Designing an antibody against a DUF5615 domain-containing protein

The target, a DUF5615 domain-containing protein from the Microgenomates group, has this sequence: MSLSTQRSKFLLDENVRVELANFLKSKNFDIKLAPKSVSDSTLALISKKEKRIFVTNDEDFVDCDRDTIFSLVWLRVPQNDAELLIKSFNKLLEEFSDFSGNFVVLEPNTWESSPLAE

The starting antibody Fv has these heavy-chain and light-chain sequences: VH: QVQLVQSGAEVKKPGSSVKVSCKSSGGSLNTYSISWVRQAPGQGLDWMGGIIPKRGKTAYAQKFQGRVTISADIFSNTAYMELNSLTSEDTAVYFCAREDYGPTPLDSVVWGQGTTVTVSS VL: QSALTQPPAVSGTPGQRVTISCSGSDSNIGRGSMNWYQQFPGTAPKLLIYSNDMRSSVVPDRFSGSKSGTSASLAISGLQSEDEAEYYCAARRIILNTEVFGGGTQLTVL

A model of the two together, with the target as the first chain:
């Protein structure tokens, strides 16, 4: 056996651009689209239980602790510019891999990370 | 067009307080963060603190911790900065600045016109 | 004393390229996002560069920003007399909602 490397898994919030979902699929990442009309606590639970990085435009998750959510990427890239979003996300993936227990904010062509609260 | 209009100039005595307002037109404060920055005569920019009105989250520069209070009123679309225990070293122009939370617009920071606060006995 | 160090003054002649340096630490520049501001006397600052190297709208493409490690730089090519102003770097910690300014650099166009 066996698998020597696991790729990151993502949970994409309802309002995340389809172009980003398609980009991640094209890179062979495992992605799950968030179910419609579920609570924030349910989304956090899916993230934690399935070890999926939750990707959202919504800042409501930024106070979640590491027992509540697996990982968070908060998108702060203009929603009308899919190319910039993909470029910025790709740069994040090239430069950062330590998602577990971390919160990432993504801006145009740059990112910042911090440990999730305890 | 988005504008930040600040309250007028103030002359204060040492030991008193000042509260500067910053009213936003064109959009709810609930979608922004607001920063307060001051500039003493002939000197550089000095970040005092900020607020995320939607979350009620504030942050303050260590230099001003304990003397400054930053708040926002979503109904009036107005942010406030109150500085207590004034000394002559607090004489400065006080600016508010606003930044979008959502998709970053090309002009991501909008500044108020500034409020001159003079502290003299 | 500012947590970010900028040279107090820089000069150049029209048409030249000048750079303004900004030095900090891992906790500000290293982990943060860099903005650059231009300020003319008696006015509010104007955003030139955000997110380390993104130009604000209406800002000429002869202005560019960069960041490496705990240092950042603003470059102005094709220098013009109207570029004479004070320039500030600022490091933002978006997650913490904090910002720190450099001491400012007076650019003189000779």
């Amino acid at each position: 056996m066996s698998l020597s490397t696991q790729r990151s898994k993502f949970l994409l919030d309802e309002n995340v651009r389809v172009e980003l979902a398609n980009f991640l699929k094209s890179k062979n990442f495992d992605i799950k689209l968030a179910p419609k009309s579920v609570s924030d606590s349910t989304l956090a639970l899916i993230s934690k239980k399935e070890k999926r990085i939750f990707v959202t435009n919504d800042e409501d998750f930024v106070d979640c602790d590491r027992d509540t959510i697996f990982s968070l990427v908060w998108l702060r890239v203009p929603q009308n510019d899919a190319e910039l979003l993909i470029k910025s996300f790709n740069k994040l993936l090239e430069e950062f891999s330590d998602f577990s227990g971390n919160f990432v904010v993504l801006e145009p062509n740059t990112w910042e990370s911090s440990p999730l609260a305890e | 067009q988005v504008q930040l209009v600040q309250s007028g100039a103030e002359v204060k005595k040492p030991g008193s307080s000042v509260k500067v307002s910053c009213k936003s037109s064109g959009g709810s404060l609930n979608t922004y963060s607001i920063s307060w920055v001051r500039q003493a005569p002939g000197q550089g920019l000095d970040w005092m603190g900020g607020i995320i009105p939607k979350r009620g989250k504030t942050a303050y520069a260590q230099k001003f911790q304990g003397r400054v209070t930053i708040s926002a009123d979503i109904f009036s679309n107005t942010a406030y900065m109150e500085l207590n225990s004034l000394t002559s070293e607090d004489t400065a122009v006080y600016f508010c600045a606003r930044e979008d939370y959502g998709p970053t617009p090309l002009d991501s920071v909008v500044w108020g016109q500034g409020t001159t606060v003079t502290v003299s006995s | 004393q500012s947590a970010l160090t900028q040279p107090p003054a820089v000069s150049g002649t029209p048409g030249q390229r000048v750079t303004i340096s900004c030095s900090g630490s891992d906790s500000n520049i290293g982990r943060g996002s860099m903005n650059w501001y231009q300020q003319f006397p008696g006015t509010a600052p104007k955003l030139l560069i955000y997110s380390n190297d993104m130009r604000s709208s209406v800002v000429p493409d002869r202005f560019s920003g960069s960041k490496s490690g705990t240092s950042a730089s603003l470059a102005i090519s094709g220098l013009q007399s109207e570029d004479e102003a004070e320039y500030y770097c600022a490091a933002r910690r978006i997650i913490l909602n904090t910002e720190v300014f450099g001491g400012g650099t007076q650019l003189t166009v000779l």

The target site spans helical E59, D60 and V62, strand residues W74, F103, V105, E107, T110 and E112 to S114, and loop residues including D63, R76 to Q79, P108 and N109. Numbering is sequential along each chain. All structures and binding outcomes here are computed predictions, not assay results. Each variant is made from, and compared with, the current lead, initially the starting design.

1. Problem: Heavy-chain R55 (CDR-H2) forms a salt bridge with target D63, and light-chain I95 (CDR-L3) packs against target F103, V105 and E112 to S114. What do R55Y and I95L do together? Solution: The modelled interface deteriorates, and both are dropped. L95 keeps the same neighbours, while Y55 rests against target E59. The lost salt bridge is a plausible cause, though neither mutation is tested alone.

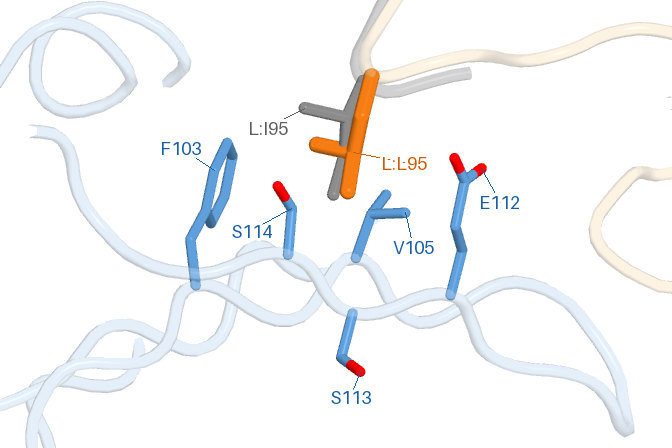
Light-chain I95L beside target F103, V105 and E112 to S114, with the old side chain gray, the new one orange and target residues blue. The close-ups each come from a single predicted structure, whose polar contacts are dashed; a bond that most other predictions lack is treated as absent in the text.

2. Problem: Heavy-chain R55 pairs with target D63. In CDR-L3, light-chain R92 lies near the like-charged target R76, and R93 forms a salt bridge with target E112. How does R55K with R92V and R93P fare? Solution: Predicted affinity is far lower, and the lead stands. No reliable binding pose emerges. Proline cannot pair with E112 and may distort the loop, but the three effects cannot be separated.

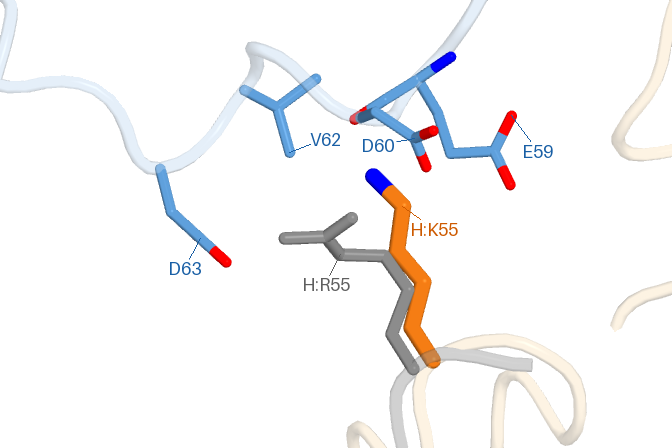
Heavy-chain R55K, laid onto the earlier design's pose, near target E59, D60, V62 and D63.

3. Problem: Light-chain framework Y50 grazes target P108, R92 sits near target R76, and I95 covers target F103 and V105. What follows from Y50L, R92Q and I95H? Solution: The variant is predicted to bind much more weakly and is discarded. Its placement is uncertain, so any explanation is tentative, but polar histidine may suit that hydrophobic patch poorly.

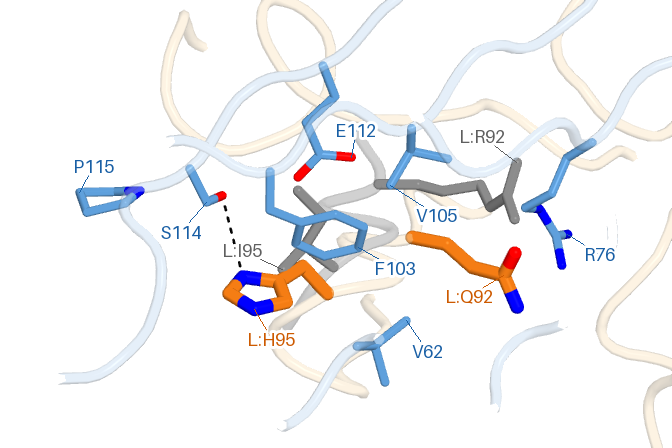
Light-chain I95H and R92Q with target residues including R76, F103, V105 and E112.

4. Problem: Light-chain S51 (CDR-L2) hydrogen-bonds to target E107 and touches P108, while light-chain R93 pairs with target E112. What happens with S51E and R93F? Solution: The pair is predicted to be very harmful and is not kept. The model finds no convincing pose. Glutamate would face another acid, and phenylalanine cannot form the salt bridge, so either could be responsible.

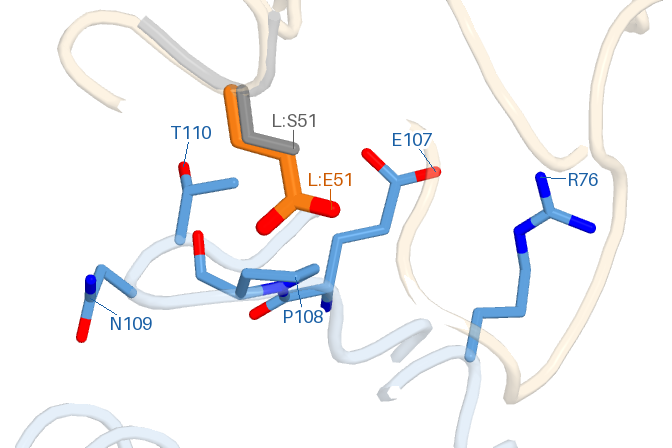
Light-chain S51E, laid onto the earlier design's pose, near target R76 and E107 to T110.

5. Problem: Heavy-chain P103 (CDR-H3) packs against target Q79. Does P103E change anything? Solution: It is predicted to be harmless but no real gain, so the lead stays. E103 only brushes target N57, D58, E59, R76 and Q79, suggesting a tolerant position.

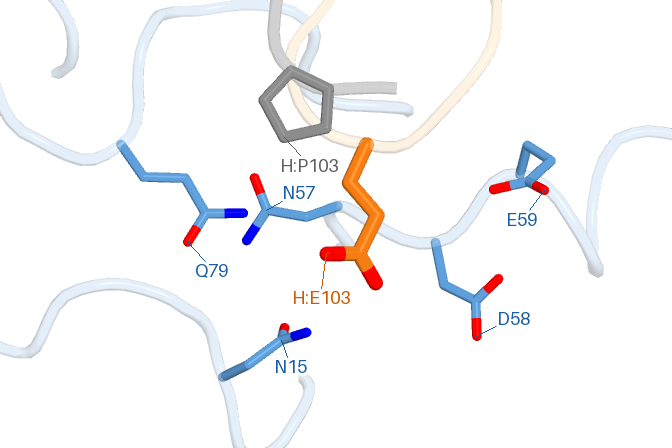
Heavy-chain P103E near target N57, D58, E59 and Q79, with the old binder laid onto the new pose.

6. Problem: Light-chain D53 (CDR-L2) makes only glancing contact with target N109. What is the effect of D53S? Solution: The modelled interface improves, and this variant becomes the current lead. Serine touches N109 just as lightly, so contacts do not explain the gain. Removing a negative charge near an acidic surface may help.

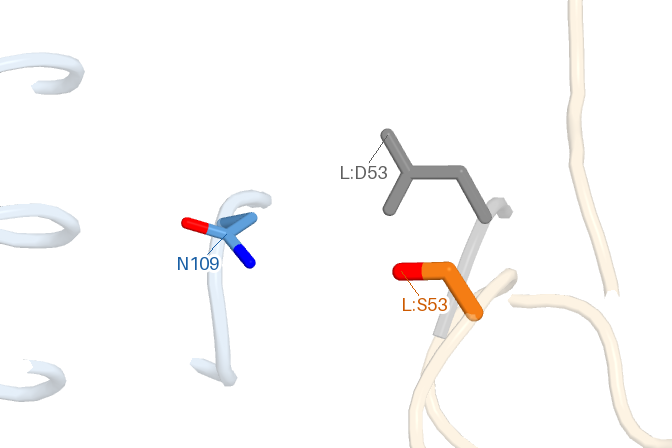
Light-chain D53S beside target N109.

7. Problem: Heavy-chain Y101 (CDR-H3) packs against target E59 and W74 and makes a backbone hydrogen bond to R76. Light-chain S51 bonds to target E107 and touches P108. How do Y101W and S51N perform? Solution: Predicted affinity is lower, and neither is retained. W101 keeps its contacts and adds target V62, but N51 loses the E107 bond. Heavy-chain L106 and light-chain I94 also lose their packing on E107. Disruption there may outweigh the added contact.

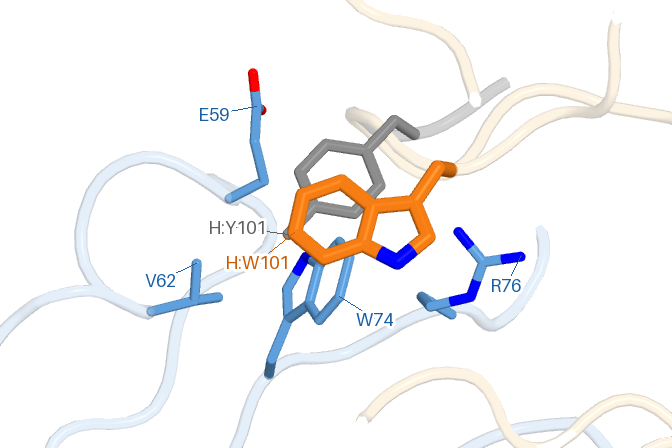
Heavy-chain Y101W among target E59, V62, W74 and R76.

8. Problem: Heavy-chain V109 (CDR-H3) has no stable contact with the target. What does V109I do? Solution: Predicted binding is essentially unchanged, and valine stays. Isoleucine makes no lasting contact either. Some packing elsewhere, on target R76 and E107, disappears without evident cost.

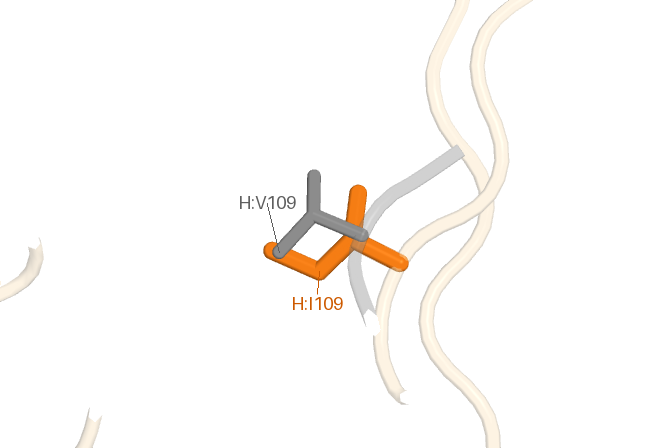
Heavy-chain V109I, with no target residue close enough to draw.

9. Problem: In CDR-H3, heavy-chain D100 makes a backbone hydrogen bond to target R76, and S108 has no steady contact. Light-chain R31 (CDR-L1) skims target E112. What comes of D100T, S108N and R31Q? Solution: The variant is predicted to bind more tightly, and all three enter the current lead. Contacts at these positions are unchanged, so they reveal neither the reason nor which mutation matters.

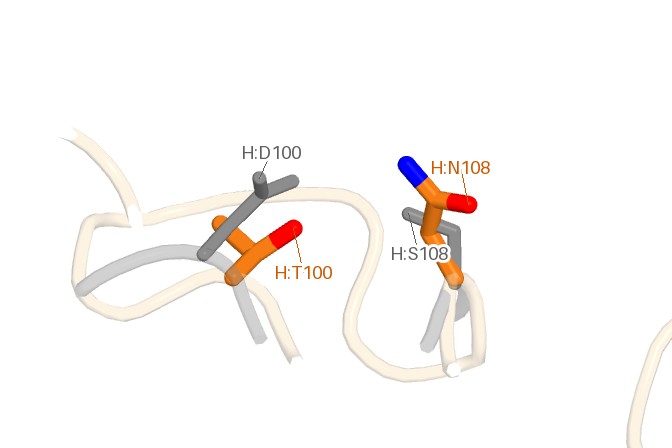
Heavy-chain D100T and S108N, with no target residue near enough to show.

10. Problem: Heavy-chain T100 holds the backbone bond to target R76, while light-chain M34 (CDR-L1) makes no persistent target contact. How do T100P and M34V fare? Solution: Predicted affinity is higher, and both are carried forward. P100 keeps the bond and V34 stays clear of the target, while some packing on target E59 and P108 is lost. Proline might stiffen the loop favorably, but the contacts do not account for the gain.

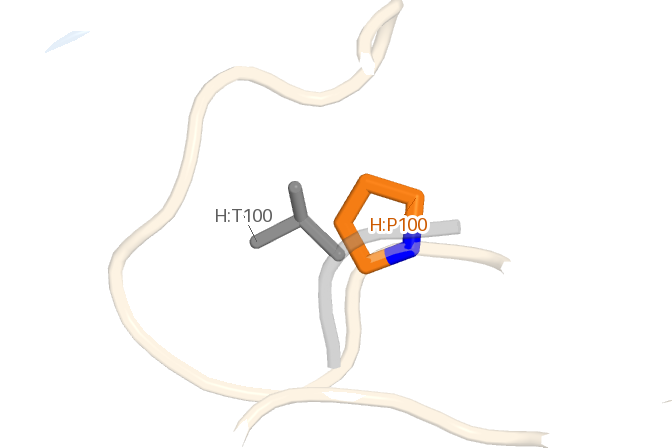
Heavy-chain T100P, with no target residue within drawing range.

11. Problem: Heavy-chain P100 bonds through its backbone to target R76, and light-chain M54 (CDR-L2) packs against target P108. What results from P100Y with M54N? Solution: The modelled interface deteriorates sharply, and both are dropped. Y100 keeps its bond, but heavy-chain Y101 loses its own to R76. N54 trades packing for a hydrogen bond to the P108 backbone. Despite new contacts with target N57 and S113, a shifted loop or the lost hydrophobic contact may be costly.

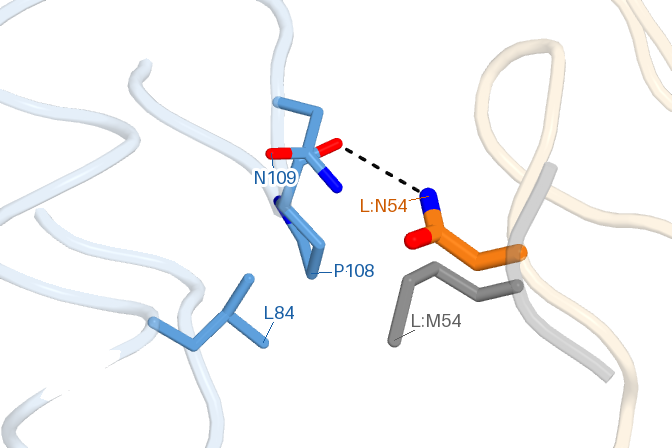
Light-chain M54N near target L84, P108 and N109.

12. Problem: Light-chain G32 (CDR-L1) lies just within reach of target E112. What does G32D do? Solution: It is predicted to be harmful, so glycine remains. D32 makes no steady contact, although light-chain S33 gains a hydrogen bond to target E107. Repulsion from E112, or losing glycine's backbone freedom, could explain this.

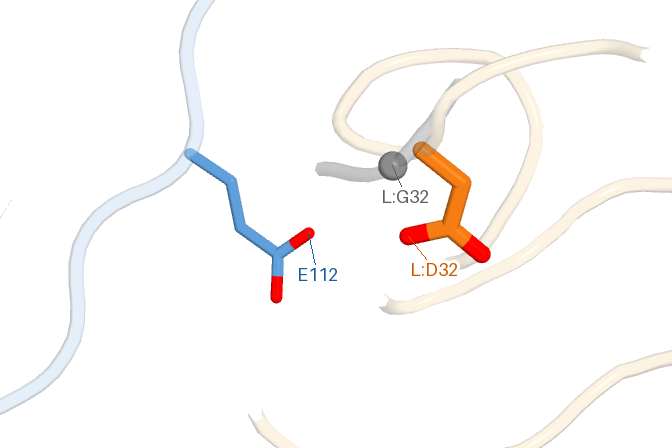
Light-chain G32D near target E112.

13. Problem: Light-chain S51 bonds to target E107. Light-chain I95 packs on target F103, V105 and E112 to S114, with a backbone bond to E112. How do S51M and I95Y affect binding? Solution: Predicted affinity falls steeply, and the lead is unchanged. M51 packs against target R76, E107 and P108 but loses the hydrogen bond, though light-chain S33 gains one to E107. Y95 retains only F103 and S114, and both it and light-chain I94 lose their backbone bonds to E112. The larger side chains probably displace the loops.

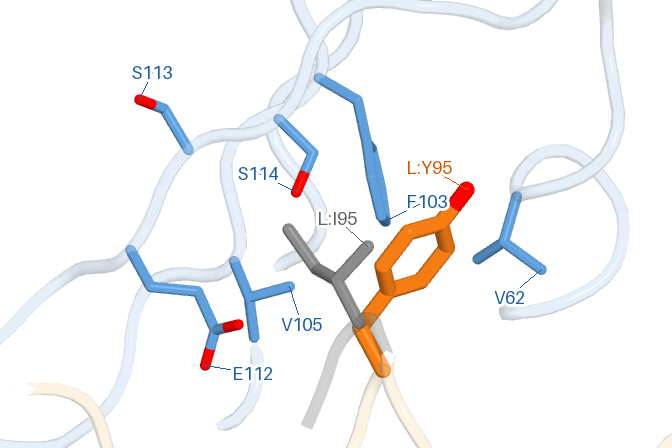
Light-chain I95Y with target V62, F103, V105 and E112 to S114.

14. Problem: Heavy-chain L106 (CDR-H3) packs against target R76 and E107. What is the effect of L106V? Solution: The variant is predicted to bind more weakly and is set aside. Valine only grazes both residues, apparently too short to fill the space leucine occupies.

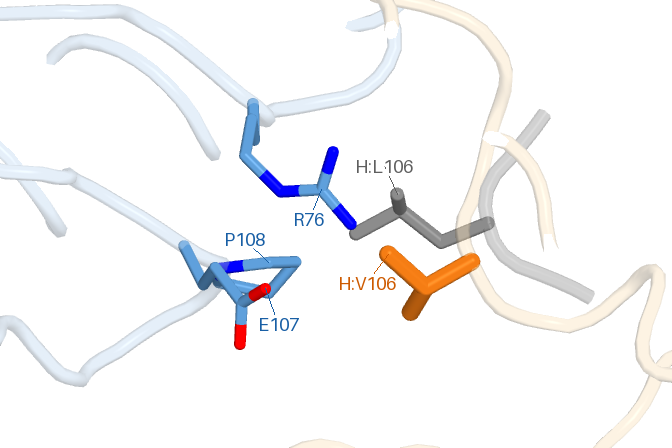
Heavy-chain L106V near target R76, E107 and P108.

15. Problem: Heavy-chain Y101 packs on target E59 and W74 and bonds through its backbone to R76. Heavy-chain P103 now only brushes target N57 and E59. What follows from Y101F and P103L? Solution: The pair is predicted to be helpful and joins the current lead. F101 keeps those contacts, suggesting the hydroxyl is dispensable, while L103 has no steady partner. Heavy-chain T104 now packs on target R76, V77 and P78, and light-chain R92 no longer sits close to R76, though light-chain I94 loses its E107 contact. A resettled loop may explain the gain, which belongs to the pair.

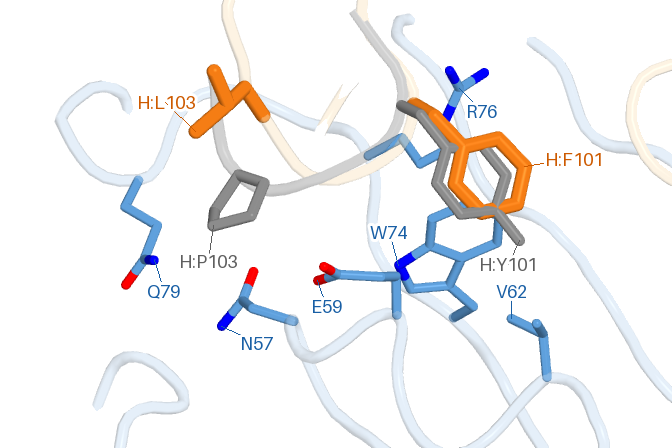
Heavy-chain Y101F and P103L with target N57, E59, V62, W74, R76 and Q79.

16. Problem: Heavy-chain L106 rests against target R76 and E107, and light-chain I95 covers the target patch around F103 and V105. How do L106R and I95Y fare? Solution: Predicted affinity is much lower, and neither is adopted. R106 has no stable contact, perhaps repelled by R76. Y95 keeps its backbone bond to target E112 but again packs only on F103 and S114, suggesting a poor fit, although it is never tested alone.

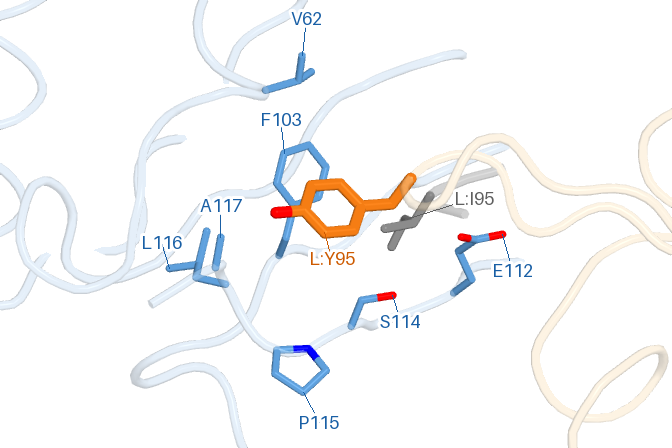
Light-chain I95Y with target residues including F103, E112, S114 and P115.

The best design overall is variant 15, predicted to bind far more tightly than the start, with a confidently modelled interface. It carries heavy-chain D100P, Y101F, P103L and S108N, and light-chain R31Q, M34V and D53S.

Its sequence is: VH: QVQLVQSGAEVKKPGSSVKVSCKSSGGSLNTYSISWVRQAPGQGLDWMGGIIPKRGKTAYAQKFQGRVTISADIFSNTAYMELNSLTSEDTAVYFCAREPFGLTPLDNVVWGQGTTVTVSS VL: QSALTQPPAVSGTPGQRVTISCSGSDSNIGQGSVNWYQQFPGTAPKLLIYSNSMRSSVVPDRFSGSKSGTSASLAISGLQSEDEAEYYCAARRIILNTEVFGGGTQLTVL

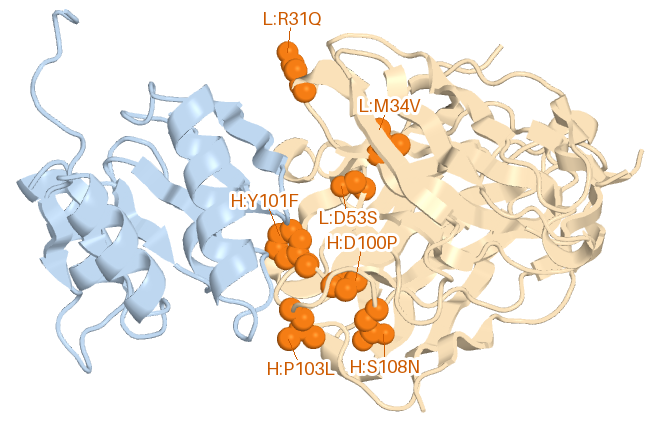
The final complex, with the target pale blue, the binder pale orange and side chains that differ from the start as orange spheres.

For this target, the predictions favor positive side chains facing its acids: heavy-chain K54 at E59 and D60, heavy-chain R55 at D63, and light-chain R93 at E112. Around target W74 and R76, they favor an aromatic ring at heavy-chain 101, backbone bonds from P100 and F101, packing by T104, and leucine's reach at 106. On the light chain, they favor small polar S51 at target E107, N52 bonding to T110, hydrophobic M54 on P108, and aliphatic I95 over F103 and V105, with backbone bonds from I94 and I95 to E112.

The predictions argue against acids at light-chain 32 and 53 and against shortening heavy-chain L106. Evidence from combined mutations also discourages removing the salt bridges, enlarging light-chain S51, or putting tyrosine or histidine at light-chain 95. The modelled gains come from changes that preserve these anchors, mostly at positions whose side chains have little contact with the target.